# Tuning a nanobody against a Paenibacillus helix-turn-helix protein

The starting design is a nanobody (VHH) that lies against two helical stretches of its target, a helix-turn-helix domain-containing protein from Paenibacillus. Nothing here was measured: every structure and every effect on binding is computed.

Target sequence: MNGTEFGAYLKQLRKRKGLTMMDVKDLCGISTPYMSQLETGYKGVLPSPEILRKLSAALGVTHIGMMIKAGHVTEDEVLTMRREHGIYD

Starting nanobody: QVQLQESGGGLVAAGGSLRLSCAASGNTSSIFIMGWYRQAPGKERELVASITKFGVAKYADSVKGRFTISRDNAKNTVYLAMASLKPEDTAVYYCAAALPGGGARRLTRASEYNYWGQGTQVTVSS

Folding the sequences together gives this model.
């Protein structure tokens, strides 16, 4: 996903859970100005894995799933790692 | 699958201090929020303090400035330091834990908490 698409994905998740940006801050500490920048895609910087760990926990999705959506890892890389460790799903 | 065990309750004189502890065991890796609720006789269970695994704390107005919640994620333990205790703080104090998910009110609503301890009595004499 590009930054605008990822931002829309975050906003959709938040809205579906009935959360305000203040609620996200209260759950995981991400500031409301930064959350707004992420949702609009205005920041040119990909959110770090640590930021995505906070967001995924607050928004009720898996960290690895959000990492894939943000482009930190590919689905193929995750499947390759699982095969190397004997995990077949 | 999570068990919570409180300790540290007891009898204390007004103006005194206590420190409650709550250790979580079992499948603790998914715990997002830990907190303390209290229930006085004839009253509903009310939030005292909660803290997320990211260190974001919330307090009831009645305890702000007197109580401090902290959390040791490595030990899966939450603490409540209670100072300047008043007779109205007398209650059974329950540890609670919540998993990821839920609505906007999860930090303050008891119904959003998945696991509960047995409770520890705190009695503040006048």
């Amino acid at each position: 996903m590009n930054g605008t698409e990822f931002g829309a994905y975050l906003k959709q998740l938040r809205k579906r859970k009935g959360l305000t940006m203040m609620d996200v801050k209260d759950l995981c500490g991400i500031s409301t100005p930064y959350m707004s920048q992420l949702e609009t895609g205005y920041k040119g910087v990909l959110p770090s894995p640590e930021i995505l760990r906070k967001l995924s926990a607050a928004l009720g999705v898996t960290h690895i799933g959000m990492m894939i959506k943000a482009g930190h890892v590919t689905e193929d890389e995750v499947l390759t790692m699982r095969r190397e460790h004997g995990i077949y799903d | 699958q999570v068990q919570l065990q409180e300790s540290g309750g007891g009898l204390v004189a007004a103006g005194g201090s206590l420190r409650l502890s709550c250790a979580a065991s079992g499948n603790t890796s998914s715990i997002f929020i830990m907190g303390w609720y209290r229930q006085a006789p004839g009253k509903e269970r009310e939030l005292v303090a909660s803290i997320t695994k990211f260190g974001v704390a919330k307090y009831a107005d009645s305890v702000k400035g007197r109580f401090t919640i902290s959390r040791d994620n490595a030990k899966n333990t939450v603490y409540l330091a209670m100072a300047s205790l008043k007779p109205e703080d007398t209650a059974v104090y329950y540890c609670a834990a919540a998993l990821p998910g839920g609505g906007a009110r999860r930090l303050t609503r008891a119904s959003e908490y998945n696991y509960w301890g047995q409770g520890t009595q705190v009695t503040v004499s006048s």

Numbering runs sequentially along each chain, without an antibody scheme. Residues belong to the nanobody unless marked as the target's.

In CDR2, F54 nestles among target C28, R53, K54 and A57, while V56 rests against target D26 and C28. T52 touches target L27 and hydrogen-bonds to its backbone, and K58 forms a salt bridge with target D26. F32 in CDR1 covers target L27 and A57. In CDR3, R106 and L107 also lean on target L27, with L107 reaching target D26.

Each mutant is built from, and compared with, the template: the best design so far.

## Mutant 1: A104→G

Q: Would you keep the A104→G mutant or drop it?

A: Either way; predicted binding hardly shifts. In CDR3, alanine only grazes target K17, G18, L19 and D23, and glycine still brushes all but the first. The methyl group seems to contribute little, and the template stays.

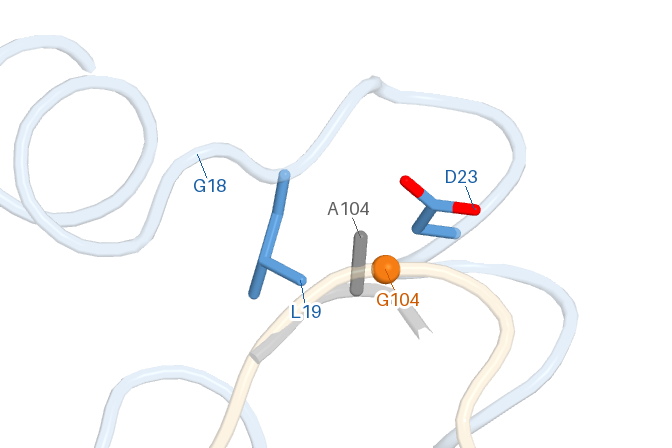
A104→G beside target G18, L19 and D23, with the old side chain gray, the new one orange and target residues blue. Throughout, dashed lines are the polar contacts of just the one model drawn; the description keeps to bonds found in a majority of the models.

## Mutant 2: F54→T, P100→L, G103→N, A104→L

Q: Is binding gained or reduced with F54→T, P100→L, G103→N and A104→L?

A: Reduced, the model predicts, and the mutant finds no reliable pose. The three CDR3 positions had only glancing contacts, so losing the well-embedded F54 ring is a plausible cause, though no swap is isolated.

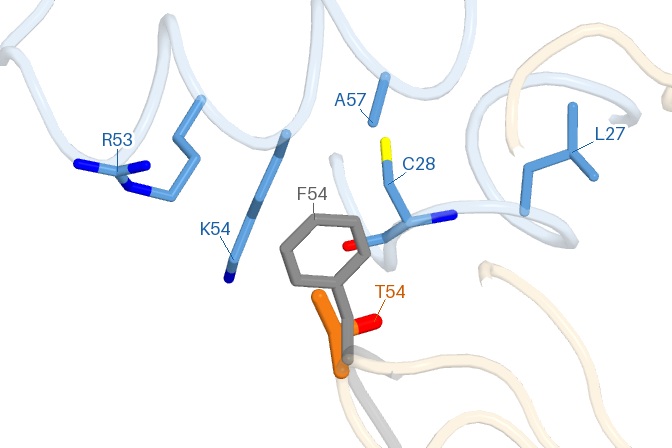
F54→T laid onto the earlier pose, near target C28, R53, K54 and A57.

## Mutant 3: F54→M, V56→I, G102→S

Q: How does a mutant with F54→M, V56→I and G102→S compare with the template?

A: It probably underperforms, and its placement is uncertain. Both CDR2 swaps stay hydrophobic but reshape side chains that met target C28, which hints that shape matters. G102 only skimmed target K17.

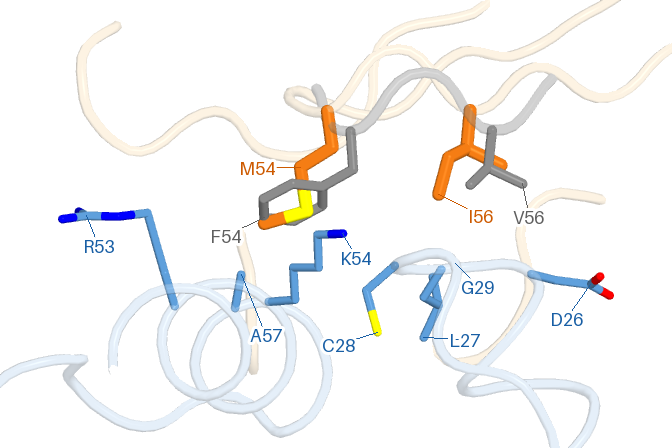
F54→M and V56→I near target D26, C28, R53 and K54.

## Mutant 4: F32→N

Q: Does binding rise after F32→N?

A: No, it is predicted to fall, with no dependable pose. Phenylalanine covered the nonpolar side chains of target L27 and A57; small, polar asparagine is probably a poor partner for them.

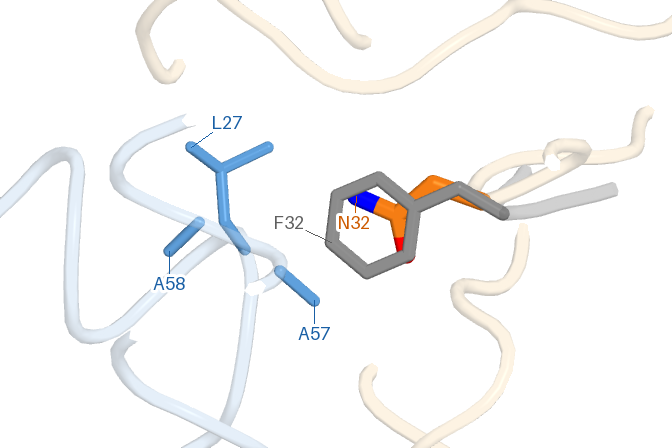
F32→N beside target L27, A57 and A58.

## Mutant 5: F32→K, F54→K, L107→V

Q: Would you keep or drop a mutant carrying F32→K, F54→K and L107→V?

A: Drop it; predicted binding suffers and the pose is unresolved. Two rings become charged chains, one beside the positive target R53 and K54, while valine shortens the reach toward target D26 and L27. Any of these could hurt.

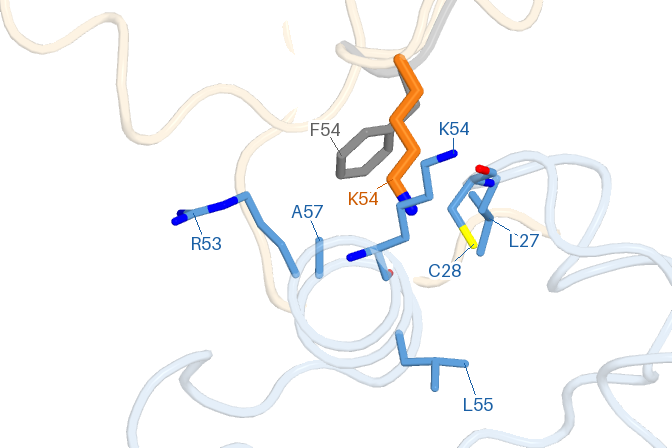
F54→K laid onto the earlier pose, near target C28, R53, K54 and A57.

## Mutant 6: F32→Y

Q: Is binding gained or reduced with F32→Y?

A: Neither; it is computed to be about the same. Tyrosine still lies against target L27 and adds a hydrogen bond to its backbone, but loses the contact with target A57. Unlike asparagine it keeps a ring, which may explain the tolerance. The template retains F32.

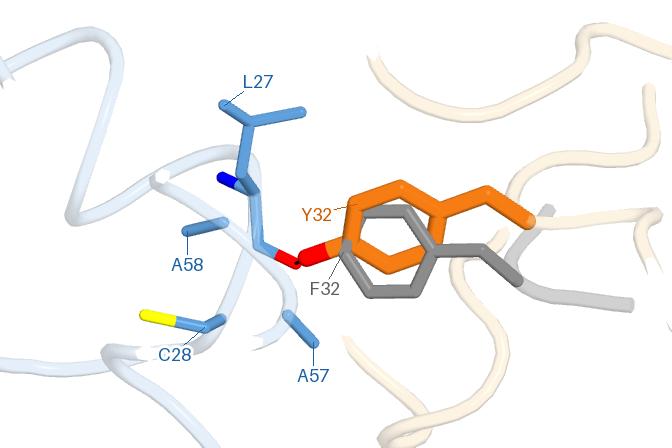
F32→Y beside target L27, C28, A57 and A58.

## Mutant 7: F54→I

Q: How does F54→I fare against the template?

A: It probably underperforms, and the model cannot place it with confidence. This lone swap shows that being hydrophobic is not enough here. The broad ring likely spans target C28, R53, K54 and A57 better than branched isoleucine can.

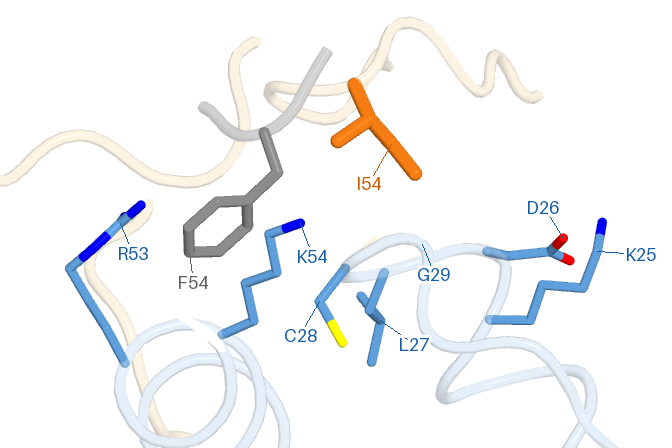
F54→I near target C28, R53 and K54.

## Mutant 8: F32→Y, K53→Y, F54→Q, L107→H

Q: Does binding rise after F32→Y, K53→Y, F54→Q and L107→H?

A: No, modelled binding falls and no clear pose emerges. F32→Y was tolerated alone, so suspicion turns to the others. Positions 54 and 107 trade nonpolar contacts for polar groups, while K53 in CDR2 had only brushed target A57.

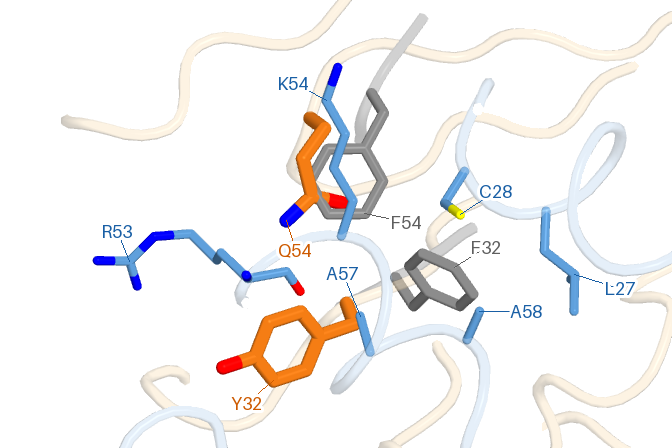
F54→Q and F32→Y near target L27, C28, R53 and A57.

## Mutant 9: F32→Y, F54→M, P100→V, G101→Y

Q: Is the mutant with F32→Y, F54→M, P100→V and G101→Y one to keep or drop?

A: Drop it; binding is expected to suffer, and its position is doubtful. The F54 ring is missing again. However, P100 and G101, which skimmed target A57 and K17 respectively, may also matter for CDR3's shape.

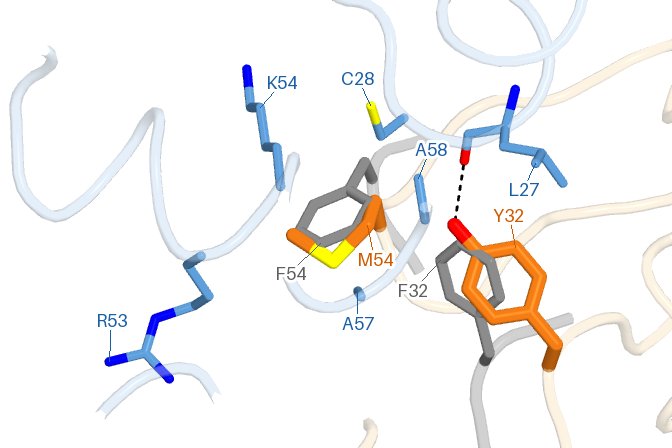
F54→M and F32→Y near target L27, C28, K54 and A57.

## Mutant 10: T52→I, P100→K, A104→I, L107→R

Q: Is binding gained or reduced with T52→I, P100→K, A104→I and L107→R?

A: Reduced in the prediction, with no trustworthy pose. Isoleucine lacks the T52 hydroxyl, the likely partner of the target L27 backbone, and arginine brings charge where L107 met that same leucine. The four effects cannot be separated.

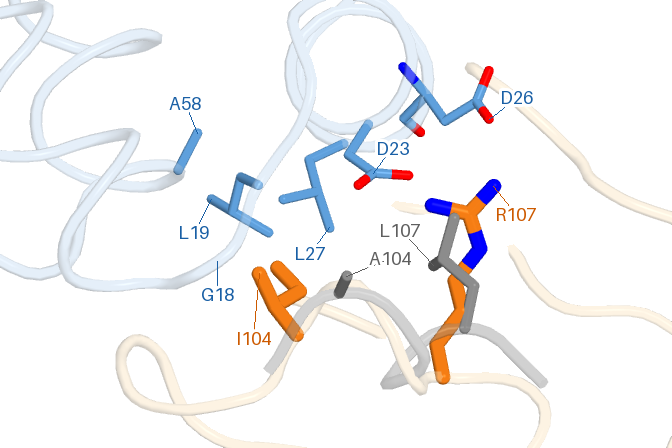
A104→I and L107→R laid onto the earlier pose, near target L19, D23, D26 and L27.

## Mutant 11: F54→K, V56→I, R106→Q, L107→I

Q: How do F54→K, V56→I, R106→Q and L107→I together compare with the template?

A: The mutant probably underperforms, and its binding mode is unsettled. All four original residues touched the target, the last three along target D26 to C28. Losing F54 could be enough, so we learn little about the others.

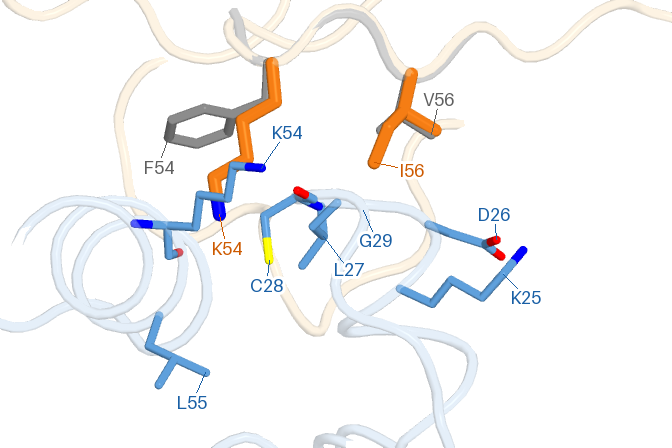
F54→K and V56→I laid onto the earlier pose, near target D26, C28 and K54.

## Mutant 12: G55→D, P100→M, A104→G, R105→G

Q: Does binding rise after G55→D, P100→M, A104→G and R105→G?

A: Yes, it is predicted to rise, and all four swaps enter the template. Flexible, nonpolar M100 settles against target A57, which proline only grazed. Both new glycines brush target L19, and D55 makes no lasting contact. The methionine is an appealing explanation, but it is not tested alone.

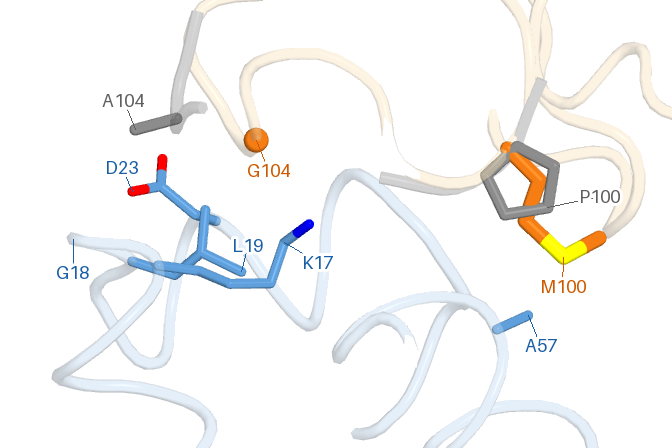
A104→G and P100→M near target K17, L19 and A57.

## Mutant 13: K53→Y, G104→S, N114→D

Q: Would you keep or drop a mutant with K53→Y, G104→S and N114→D?

A: Drop it; predicted binding suffers badly and the pose becomes uncertain. In the template, K53 and CDR3's N114 have no steady hold on the target, and G104 only skims target K17 and L19. Contacts do not explain so large a loss.

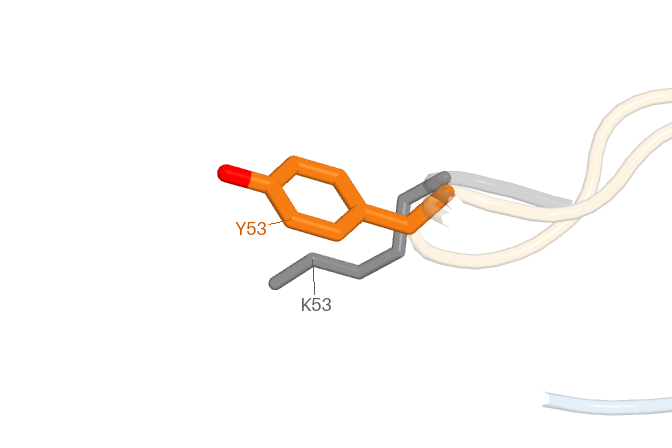
K53→Y laid onto the earlier pose, with no target residue close enough to draw.

## Mutant 14: T28→I, A98→L, G102→R

Q: Is binding gained or reduced with T28→I, A98→L and G102→R?

A: Gained, by the model's estimate, so all three join the template. I28 in CDR1 and L98 in CDR3 make no steady target contact, and R102 brushes target K17 as glycine did. L107 picks up contact with target D26, so the benefit may come indirectly from loop positioning.

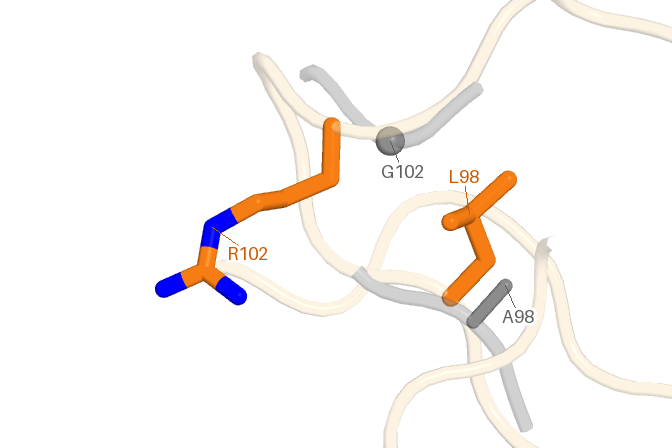
G102→R and A98→L, with no target residue close enough to draw.

## Mutant 15: V56→G, M100→P, G104→S

Q: How does a mutant with V56→G, M100→P and G104→S measure up to the template?

A: It probably underperforms by a wide margin, and no convincing pose appears. The swaps remove the valine lying against target D26 and C28 and the methionine against target A57. Serine may also restrict the backbone at 104.

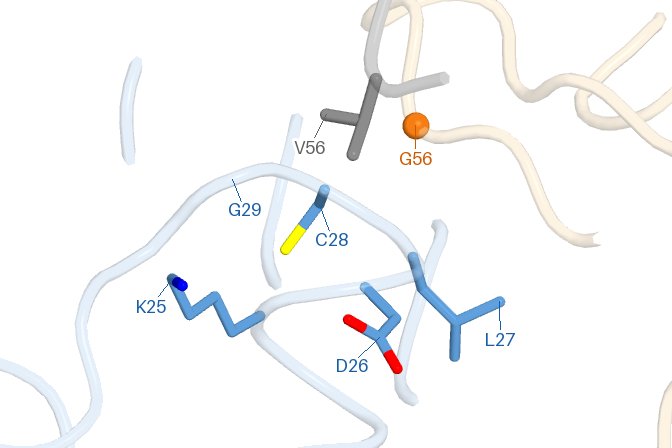
V56→G beside target D26, L27 and C28.

## Mutant 16: N114→D

Q: Does binding rise after N114→D by itself?

A: Yes, computed binding rises, and D114 joins the template. Neither residue steadily touches the target, so contacts offer no reason; the added negative charge might act on CDR3's shape. Mutant 13's loss now seems more likely to stem from its other swaps.

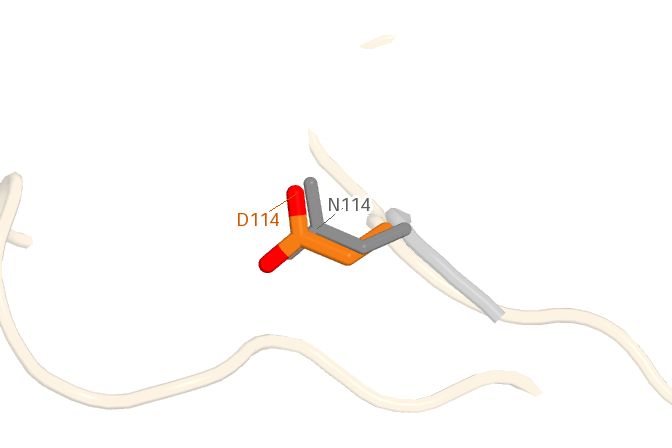
N114→D, with no target residue close enough to draw.

## Mutant 17: K53→I

Q: Would you keep the K53→I mutant or drop it?

A: Drop it; predicted binding suffers severely, with no credible pose. K53 has no steady target contact to lose. Both tyrosine mutants at this position also fared poorly, so lysine may support CDR2's shape or supply a useful charge.

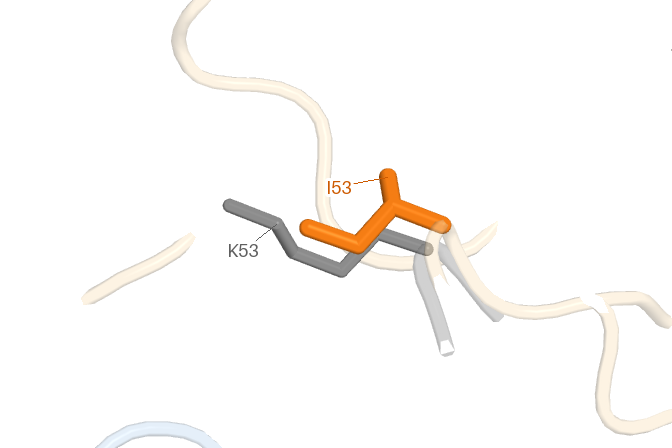
K53→I laid onto the earlier pose, with no target residue close enough to draw.

## Mutant 18: F32→Y, G103→L, G104→A, L107→G

Q: Is binding gained or reduced with F32→Y, G103→L, G104→A and L107→G?

A: Reduced, as modelled. In the current template, G104 makes a backbone-to-backbone hydrogen bond with target A58, and the R102 backbone bonds to target K17. Both bonds vanish, as does L107's contact with target D26 and L27.

New hydrogen bonds link Y32 to target L27, L103 to target K17 and R106 to target G18, and R106 forms a salt bridge with target D23. They apparently do not compensate.

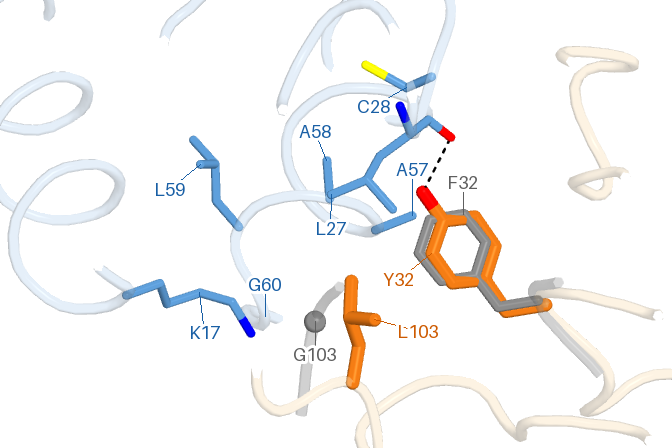
F32→Y and G103→L near target K17, L27, A57 and A58.

## Mutant 19: F32→M, K58→H, G104→M, L107→V

Q: How do F32→M, K58→H, G104→M and L107→V together compare with the template?

A: The mutant probably underperforms by far. M32 keeps target L27 but loses target A57 and A58. H58 touches target D26 without the salt bridge, and V107 no longer reaches it. The backbone bonds at 102 and 104 disappear too, so the damage is plausibly shared.

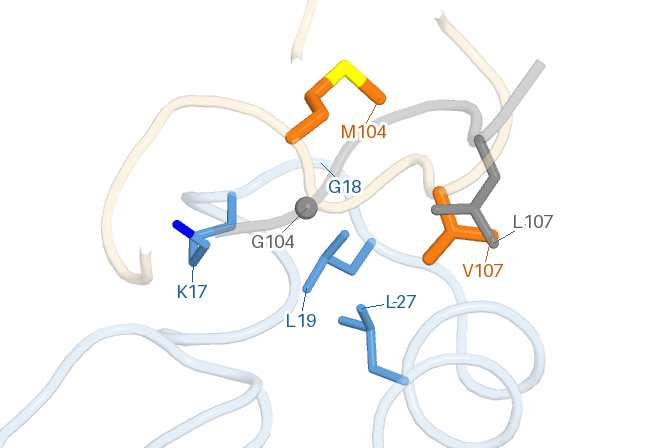
G104→M and L107→V near target K17, L19 and L27, with the old binder laid onto the new pose.

## The resulting design

Mutant 16 is the best overall, with a confidently modelled interface and far better predicted binding than the start. It carries T28→I, G55→D, A98→L, P100→M, G102→R, A104→G, R105→G and N114→D.

Final nanobody: QVQLQESGGGLVAAGGSLRLSCAASGNISSIFIMGWYRQAPGKERELVASITKFDVAKYADSVKGRFTISRDNAKNTVYLAMASLKPEDTAVYYCAALLMGRGGGRLTRASEYDYWGQGTQVTVSS

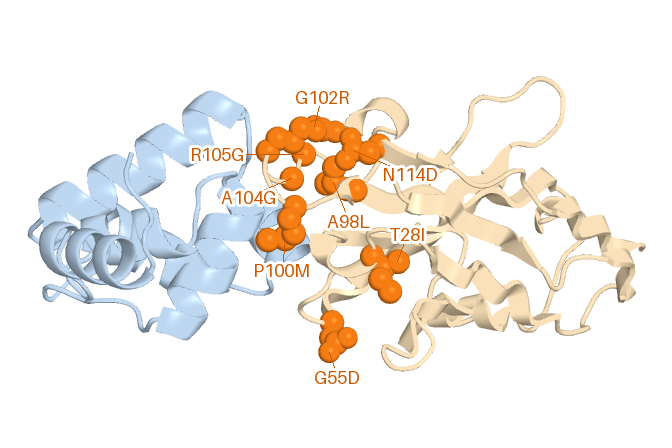
The whole final complex, with the target pale blue, the binder pale orange and side chains that differ from the start as orange spheres.

## What this target wants

The predictions favor aromatic rings against the helical patch: phenylalanine at 54 among target C28, R53, K54 and A57, and phenylalanine at 32 over target L27 and A57. Tyrosine at 32 did about as well on the starting design.

Along target D26 to C28, the favored design keeps T52 for a hydrogen bond, K58 for a salt bridge, and V56 and L107 for nonpolar contact. In CDR3, it places M100 against target A57 and makes backbone bonds from R102 to target K17 and from G104 to target A58. These positions were only varied in groups, apart from one neutral swap at 104, so their individual worth is less certain.

Away from direct contact, the predictions favor K53 and D114. They argue against replacing F54 or K53, putting a small polar residue at 32, or accepting new polar contacts at the cost of the established CDR3 backbone bonds.